The starting design was a 70-residue minibinder that laid two helices against its target, a CMP/dCMP-type deaminase domain-containing protein from a Pseudomonadota bacterium.

Target sequence: MMNRDTKYLNQAFELAKSVEPVRGARVAAILVHKKYVVGYGYGHMKSHPFQSKYKKNPEAVFFHAETHAIKNALRSIDVEDLRNCTLYVARARMGDGKSKYRRWRTGLAKPCPGCAKCIEDFDVNRVVYTENE

Starting binder sequence: QRTLRERHLAFARLLAKMAMRNIGLAREYLEKAEKAGPGSEDSKKYIENAKDRLETAENLLDDAIETLKQ

Structure prediction before any mutation:
């Protein structure tokens, strides 16, 4: 049986493949409390006050997967429960042209400084993210 | 706040919506493959992309069904 981190990171990866890229990146996130998904998000072109608190510059006016997932989770759980949650962040990218075939590959999905501040402010217990493949 | 049931329904709905998006993308790739000419290198590439999208859709639907069983 696949371990829980691998299962949820794979779910985030499949979601990431499914979205329109934003500035060349396809990123999705899911937030898990115990065994249950309580929040989900993906990068998309939408200006939102919640994201605006965590941008590094004024021109970064899109919703990031991490902040989107946290905002959505707060519809379902108390803010205090975020310290018992794991946030899974996946980036999907198509492989370069040097391979015999192009396949989906993971990209680095380490939260940016703004999203990292959001994660810290809400005391999210743990973050698991894809690395460059 | 949402109940556990409402959370599962909302997540399963997202997964299904994304699966449908992948099916639409697969159909677009198959149309491109037809326009590129059967047997061409471009046609083969588009067919592979369509297959990848269908596989993603299947995985998302499997996840949605599993979520609904919880």
């Amino acid at each position: 049986m696949m371990n829980r981190d691998t299962k949820y990171l794979n779910q985030a990866f499949e979601l990431a493949k499914s979205v329109e890229p934003v500035r060349g990146a396809r990123v999705a996130a899911i937030l898990v409390h115990k065994k249950y998904v309580v929040g989900y998000g993906y990068g998309h072109m939408k200006s939102h006050p919640f994201q605006s608190k965590y941008k590094k510059n004024p021109e970064a006016v899109f919703f990031h997967a991490e902040t989107h997932a946290i905002k959505n989770a707060l519809r379902s759980i108390d803010v205090e429960d975020l310290r018992n949650c794991t946030l899974y962040v996946a980036r999907a990218r198509m492989g370069d042209g040097k391979s015999k075939y192009r396949r989906w590959r993971t990209g680095l999905a380490k939260p940016c400084p703004g999203c990292a501040k959001c994660i810290e402010d809400f005391d999210v217990n743990r973050v698991v993210y894809t690395e460059n493949e | 706040q949402r109940t556990l049931r409402e959370r599962h329904l909302a997540f399963a709905r997202l997964l299904a919506k994304m699966a449908m998006r992948n099916i639409g993308l697969a159909r677009e790739y198959l149309e491109k493959a037809e326009k590129a000419g059967p047997g061409s290198e471009d046609s083969k590439k588009y067919i592979e992309n369509a297959k990848d999208r269908l596989e993603t859709a299947e995985n998302l639907l499997d996840d949605a069904i599993e979520t609904l069983k919880q």

The binder's first helix set F11, L14, L15 and M18 against a largely hydrophobic target surface that included L15, I30, V37, Y40 and Y42. Further along that helix, R21 and N22 made polar contacts around target S18 and E20. The second helix ran beside target Q11, E14 and K17, while the binder's N-terminus lay against target residues R75 to D78. All structures and effects reported here are computed predictions, plausible but not checked by experiment. Each variant was built on, and compared with, the best design up to that point, called the parent sequence.

The mutation T56H was predicted to weaken binding greatly. In the parent sequence, this threonine on the second helix rested against target K17 and formed a hydrogen bond with it. The variant could not be placed reliably on the target, so the histidine's contacts were unknown. One possible reason is that an imidazole ring needs more room than this site offered a small polar residue. The mutation was discarded.

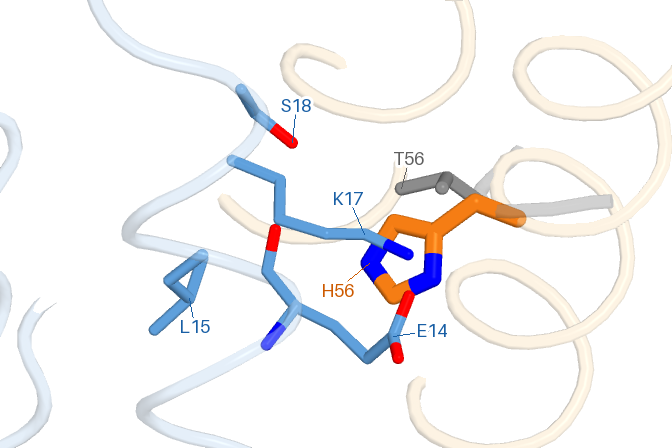
T56H laid onto the parent's pose near target E14, L15, K17 and S18, with the old side chain in gray, the new one in orange and target residues in blue. Only one of the repeated predictions is pictured each time, with dashes for its possible hydrogen bonds; some don't hold up in repeat predictions, and the text doesn't count them.

R53Y, one turn earlier on the same helix, was predicted to weaken binding. The arginine had donated a hydrogen bond to the backbone of target K17, although it also lay near the positive charge of target R26. With tyrosine, no dependable binding arrangement emerged. Any relief from removing the like charge was apparently outweighed, perhaps because a rigid ring could not reach the backbone as the flexible arginine had. R53 was retained.

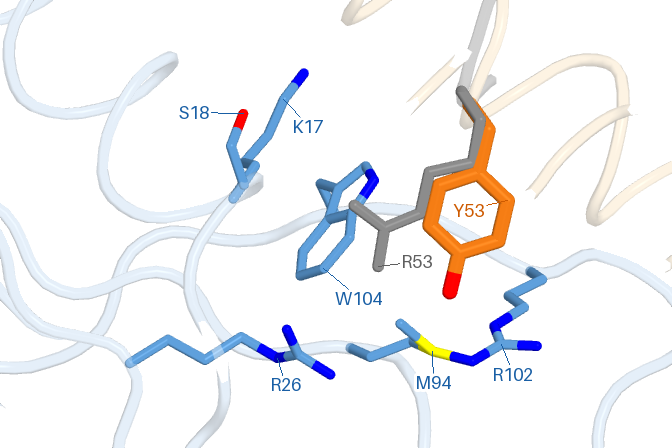
R53Y shown with target K17, S18, R26, M94, R102 and W104.

The R7A variant was predicted to strengthen binding substantially. Near the start of the first helix, arginine had lain against target V38 and S76, whereas alanine touched only V38. Binder F11 gained contact with target Q11, while binder Q1 lost its packing against target S76 and I77 and its hydrogen bond to D78. These contacts alone did not explain so large a gain. A long, charged side chain with no polar partner may have been costly to hold in the interface, and shortening it may have let the helix settle. This variant became the parent sequence.

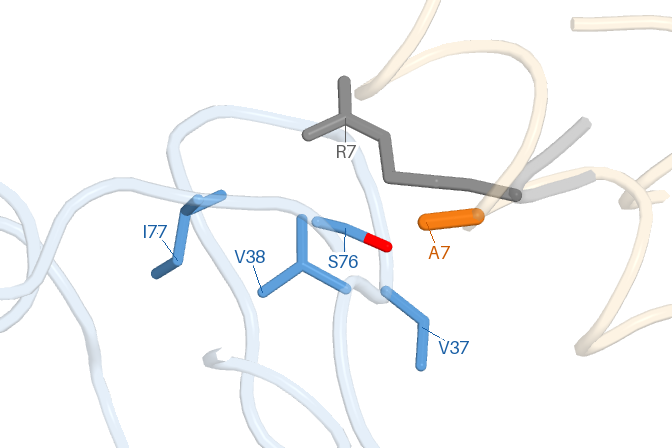
R7A shown with target V37, V38, S76 and I77.

In the middle of the first helix, L14F was predicted to strengthen binding. Leucine had contacted target L15 and Y40, and phenylalanine kept both while extending to Y42. Binder L60 also came into contact with target L15, although binder F11 no longer touched target Q11. The broad aromatic ring probably covered this tyrosine-lined hydrophobic surface more fully than leucine could. L14F was carried forward alongside R7A.

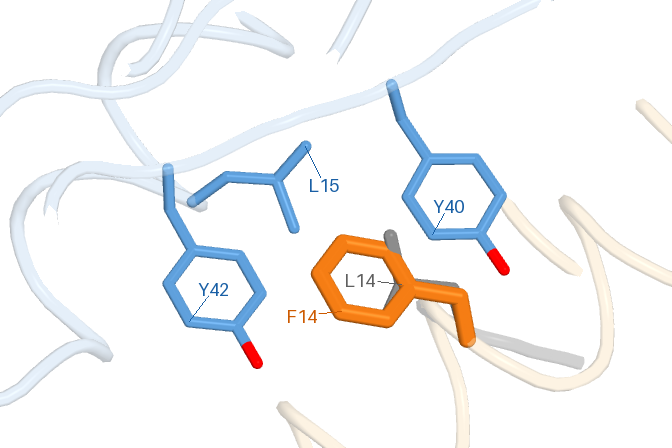
L14F beside target L15, Y40 and Y42.

M18T was predicted to weaken binding and was not kept. The methionine, one turn beyond binder F14, had spanned target L15 and S18, but threonine reached only L15. Binder R21 also lost its hydrogen bond to the backbone of target S18. New hydrogen bonds appeared from binder H8, N49 and N59 to the target's V37 backbone, R102 and E14, respectively, yet did not compensate. The site seemed to prefer a long, adaptable nonpolar side chain, and threonine's lower helix propensity may have added to the cost.

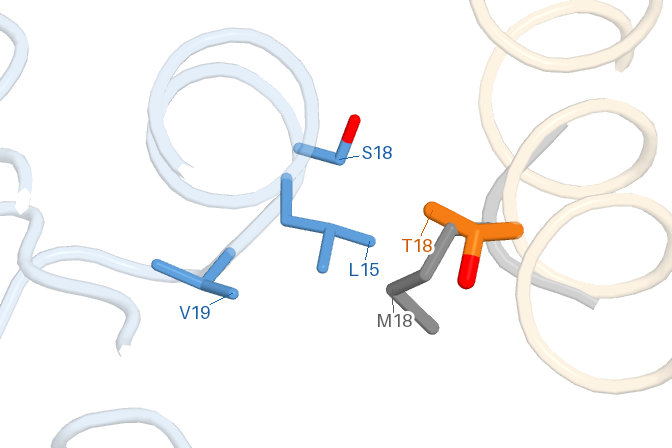
M18T beside target L15, S18 and V19.

At the beginning of the first helix, L4D was predicted to weaken binding. Leucine had rested on target Y36, and aspartate preserved that contact while adding a hydrogen bond to target H33. A carboxylate is a poorer partner than leucine for the face of an aromatic ring and is costly to remove from water, which could explain why the added bond brought no net benefit. The parent sequence kept L4.

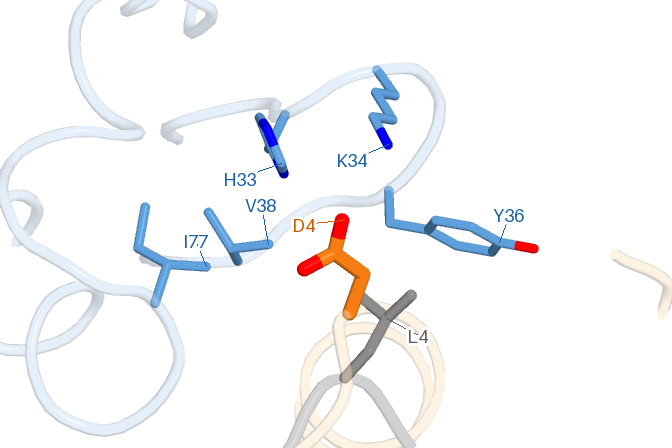
L4D shown with target H33, K34, Y36, V38 and I77.

The mutation F14V was predicted to weaken binding. Where phenylalanine had covered target L15, Y40 and Y42, valine met only Y40. Binder M18 picked up contact with target Y42, but binder L60 lost its contact with target L15. Valine was probably too small to bridge this surface, in agreement with the earlier gain on going from leucine to phenylalanine. F14 stayed in place.

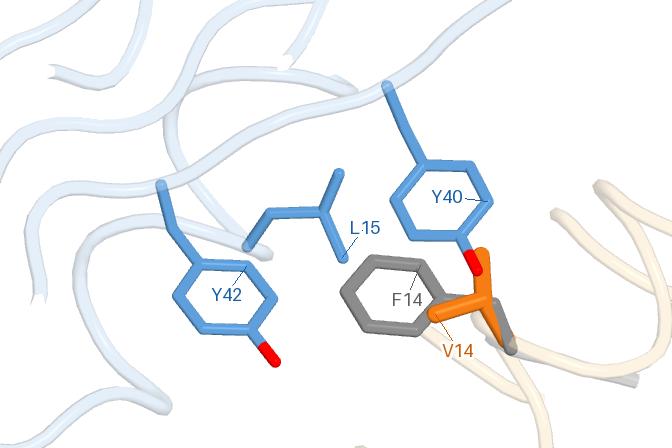
F14V beside target L15, Y40 and Y42.

The double mutation R53E/T56F was predicted to weaken binding severely. In the parent sequence, binder R53 hydrogen-bonded to the backbone of target K17, and binder T56 both touched and hydrogen-bonded to target E14 and K17. The variant's position on the target was too uncertain for new contacts to be assigned. Glutamate might have complemented nearby target R26, but it cannot donate arginine's hydrogen bond, and phenylalanine replaced a small hydroxyl-bearing side chain with a bulky ring. The result resembled that of T56H, although neither mutation could be blamed alone. Both were dropped.

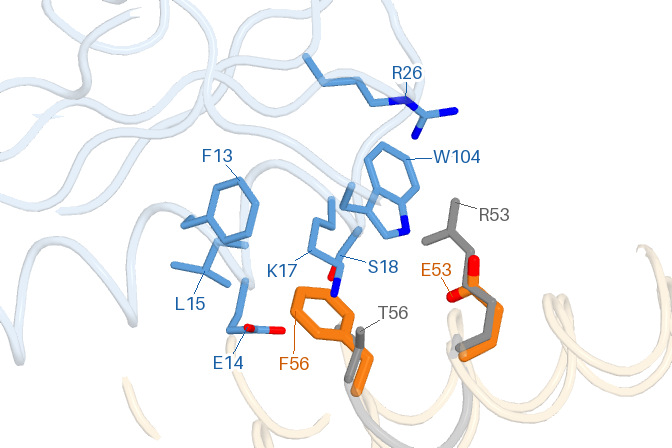
R53E/T56F laid onto the parent's pose, with target residues including E14, K17, R26 and W104.

H8M/A10W was predicted to leave binding about the same. Binder H8 had leaned on target Y36, whereas methionine found no consistent partner. At binder position 10, tryptophan only grazed target Y40, as alanine had, which suggested that its extra bulk pointed mostly away from the interface. A hydrogen bond also formed between binder N59 and target E14. The two mutations may each have mattered little or may have offset one another, and the parent sequence was unchanged.

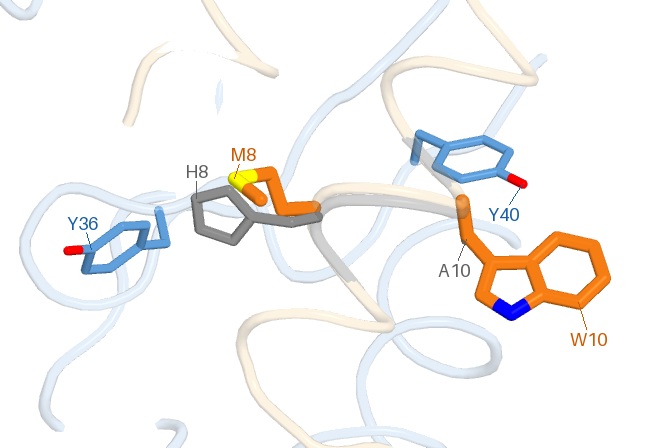
H8M/A10W shown with target Y36 and Y40.

Together, Q1H/F11Y were predicted to strengthen binding. Binder Q1 had no persistent target contact in the parent sequence, but histidine lay against target R75, S76 and I77 and hydrogen-bonded to D78 and the I77 backbone. At binder position 11, tyrosine preserved the ring's packing against target I30, V37 and Y40 and added a hydrogen bond to target Q11. Tyrosine often suits a hydrophobic patch with a polar group at its edge, since its hydroxyl can engage that group while the ring stays buried. Both mutations added plausible interactions, so their contributions could not be separated, and both entered the parent sequence.

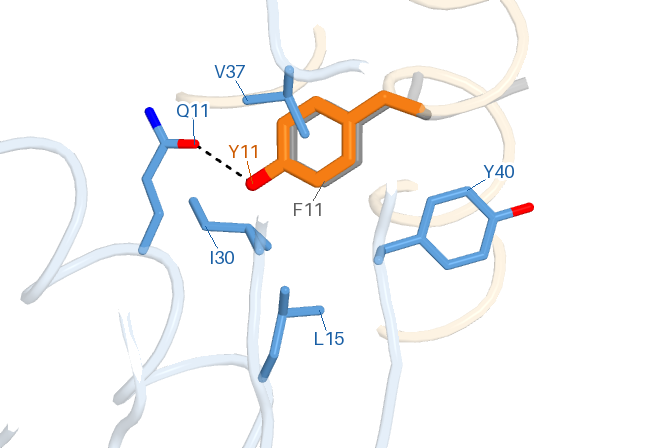
F11Y among target Q11, L15, I30, V37 and Y40.

No appreciable change in binding was predicted for N49Y. This asparagine on the second helix had made no lasting contact with the target, and the longer tyrosine reached far enough to hydrogen-bond to the backbone of target R102. A bond at the margin of an interface often just replaces one to water, which may be why it counted for little. The mutation was not adopted.

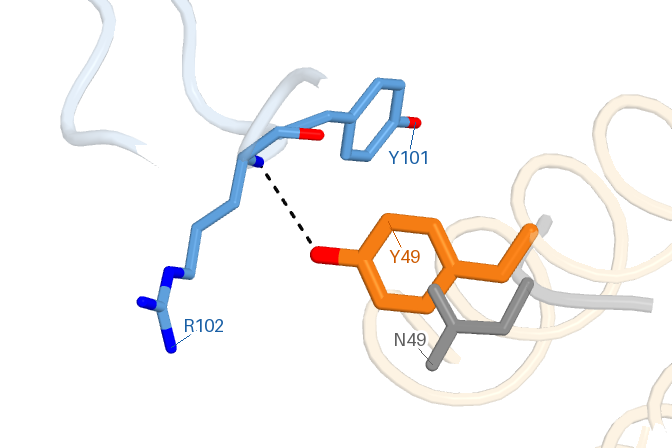
N49Y beside target Y101 and R102.

The A10D/D52Q variant was predicted to bind about as well as the parent sequence. Aspartate at binder position 10 formed a hydrogen bond with target Y40, which alanine had scarcely reached. At binder position 52, glutamine traded the aspartate's hydrogen bond to target W104 for one to the backbone of target R102. Binder R2 also gained a hydrogen bond to target S76. This rearrangement of probably exposed polar contacts appeared to offer no net advantage, and neither mutation was kept.

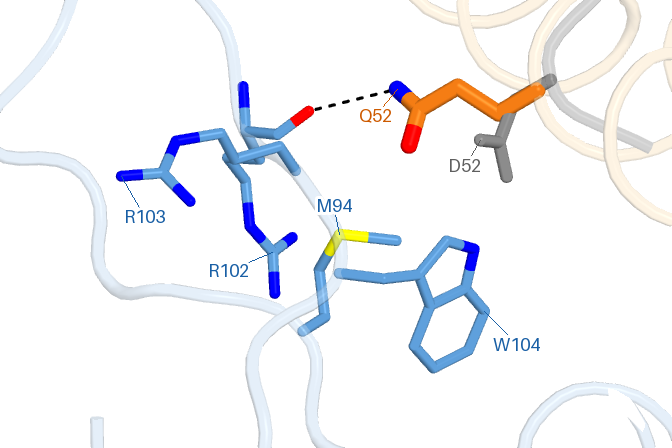
D52Q shown with target M94, R102, R103 and W104.

R2F/R53W was predicted to weaken binding. Phenylalanine at binder position 2 retained the arginine's packing against target R75 and S76 and the main-chain hydrogen bond with R75, while removing a like charge beside that residue. Tryptophan at binder position 53 likewise removed the charge near target R26 and lay against target W104. However, the hydrogen bond to the target's K17 backbone disappeared, as did that between binder D52 and target W104. Given the R53Y result, position 53 was the likelier source of the loss, although R2F was never tested alone. Both arginines were retained.

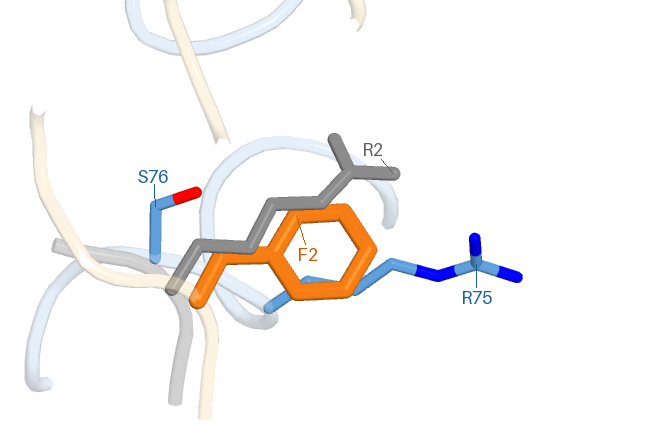
R2F beside target R75 and S76.

At the binder's C-terminus, Q70T was predicted to have essentially no effect on binding. Glutamine had touched target Y36, and threonine touched the adjacent K35 instead. Binder A7 picked up contact with target V38, while binder R2 and R21 lost their packing against target R75 and E20, respectively. Such exchanges were consistent with a mobile chain end that contributed little, and the variant was set aside.

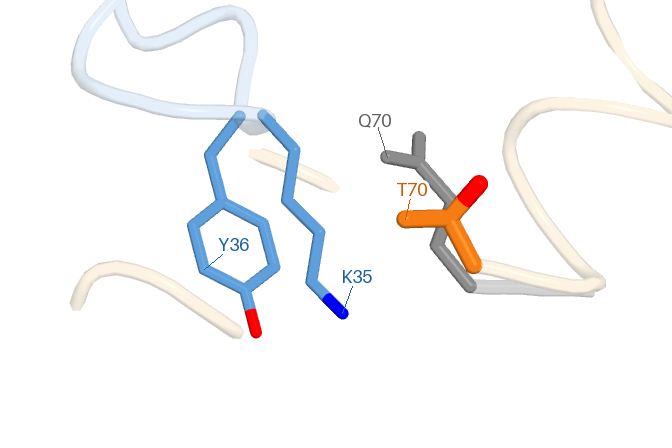
Q70T beside target K35 and Y36.

Predicted binding was about the same with K44E. Neither lysine nor glutamate at this position on the second helix made a sustained contact with the target. Even a full charge reversal therefore seemed to be tolerated, presumably because the side chain lay too far from the target to influence it. The parent sequence kept K44.

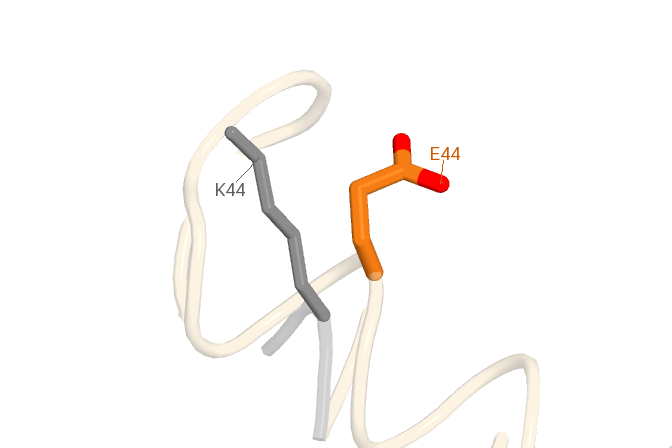
K44E on the binder, with no target residue near enough to be drawn.

The mutation F14I was predicted to weaken binding sharply and was rejected. Isoleucine kept the contact with target Y40 but lost those that phenylalanine had made with target L15 and Y42. Binder M18 gained contact with target V19 and Y42 without making up the difference. Like valine, isoleucine branches close to the backbone, and neither reached target L15 as leucine and phenylalanine had, suggesting that shape and reach mattered beyond hydrophobicity. The contacts did not explain why isoleucine fared worse than valine.

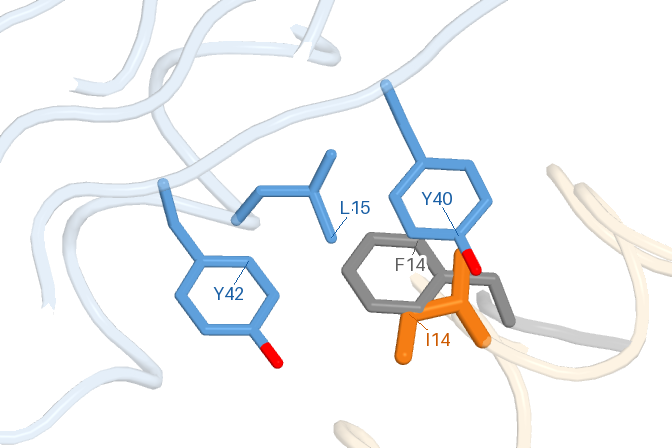
F14I beside target L15, Y40 and Y42.

The best design overall carried Q1H/R7A/F11Y/L14F. It was predicted to bind much more strongly than the starting design, and its interface was modelled with confidence.

Final binder sequence: HRTLREAHLAYARFLAKMAMRNIGLAREYLEKAEKAGPGSEDSKKYIENAKDRLETAENLLDDAIETLKQ

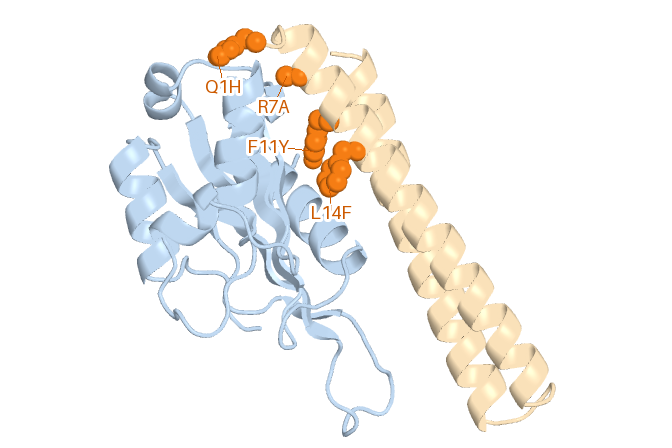
The whole final complex, with the target in pale blue, the binder in pale orange and the side chains that differ from the starting design as orange spheres.

For this target, the predictions favored a first helix that covered the hydrophobic surface with aromatic and long nonpolar side chains. Phenylalanine was preferred at binder position 14, spanning target L15, Y40 and Y42, with methionine at position 18 over target L15 and S18 and leucine at position 4 against target Y36. Tyrosine at binder position 11, covering target I30, V37 and Y40 while bonding to Q11, was favored in combination with histidine at binder position 1 near target D78. At binder position 7, a small alanine did much better than arginine. On the second helix, the predictions favored keeping the polar hold on target K17 through a long, flexible donor, R53, and a compact T56.

The predictions disfavored β-branched residues at binder positions 14 and 18, aspartate at position 4, and bulky rings at positions 53 and 56, even where a ring removed an apparent charge repulsion. Variants altering binder positions 8, 10, 44, 49, 52 and 70 made little difference, and extra hydrogen bonds at the edges of the interface were not enough to offset lost packing at its center.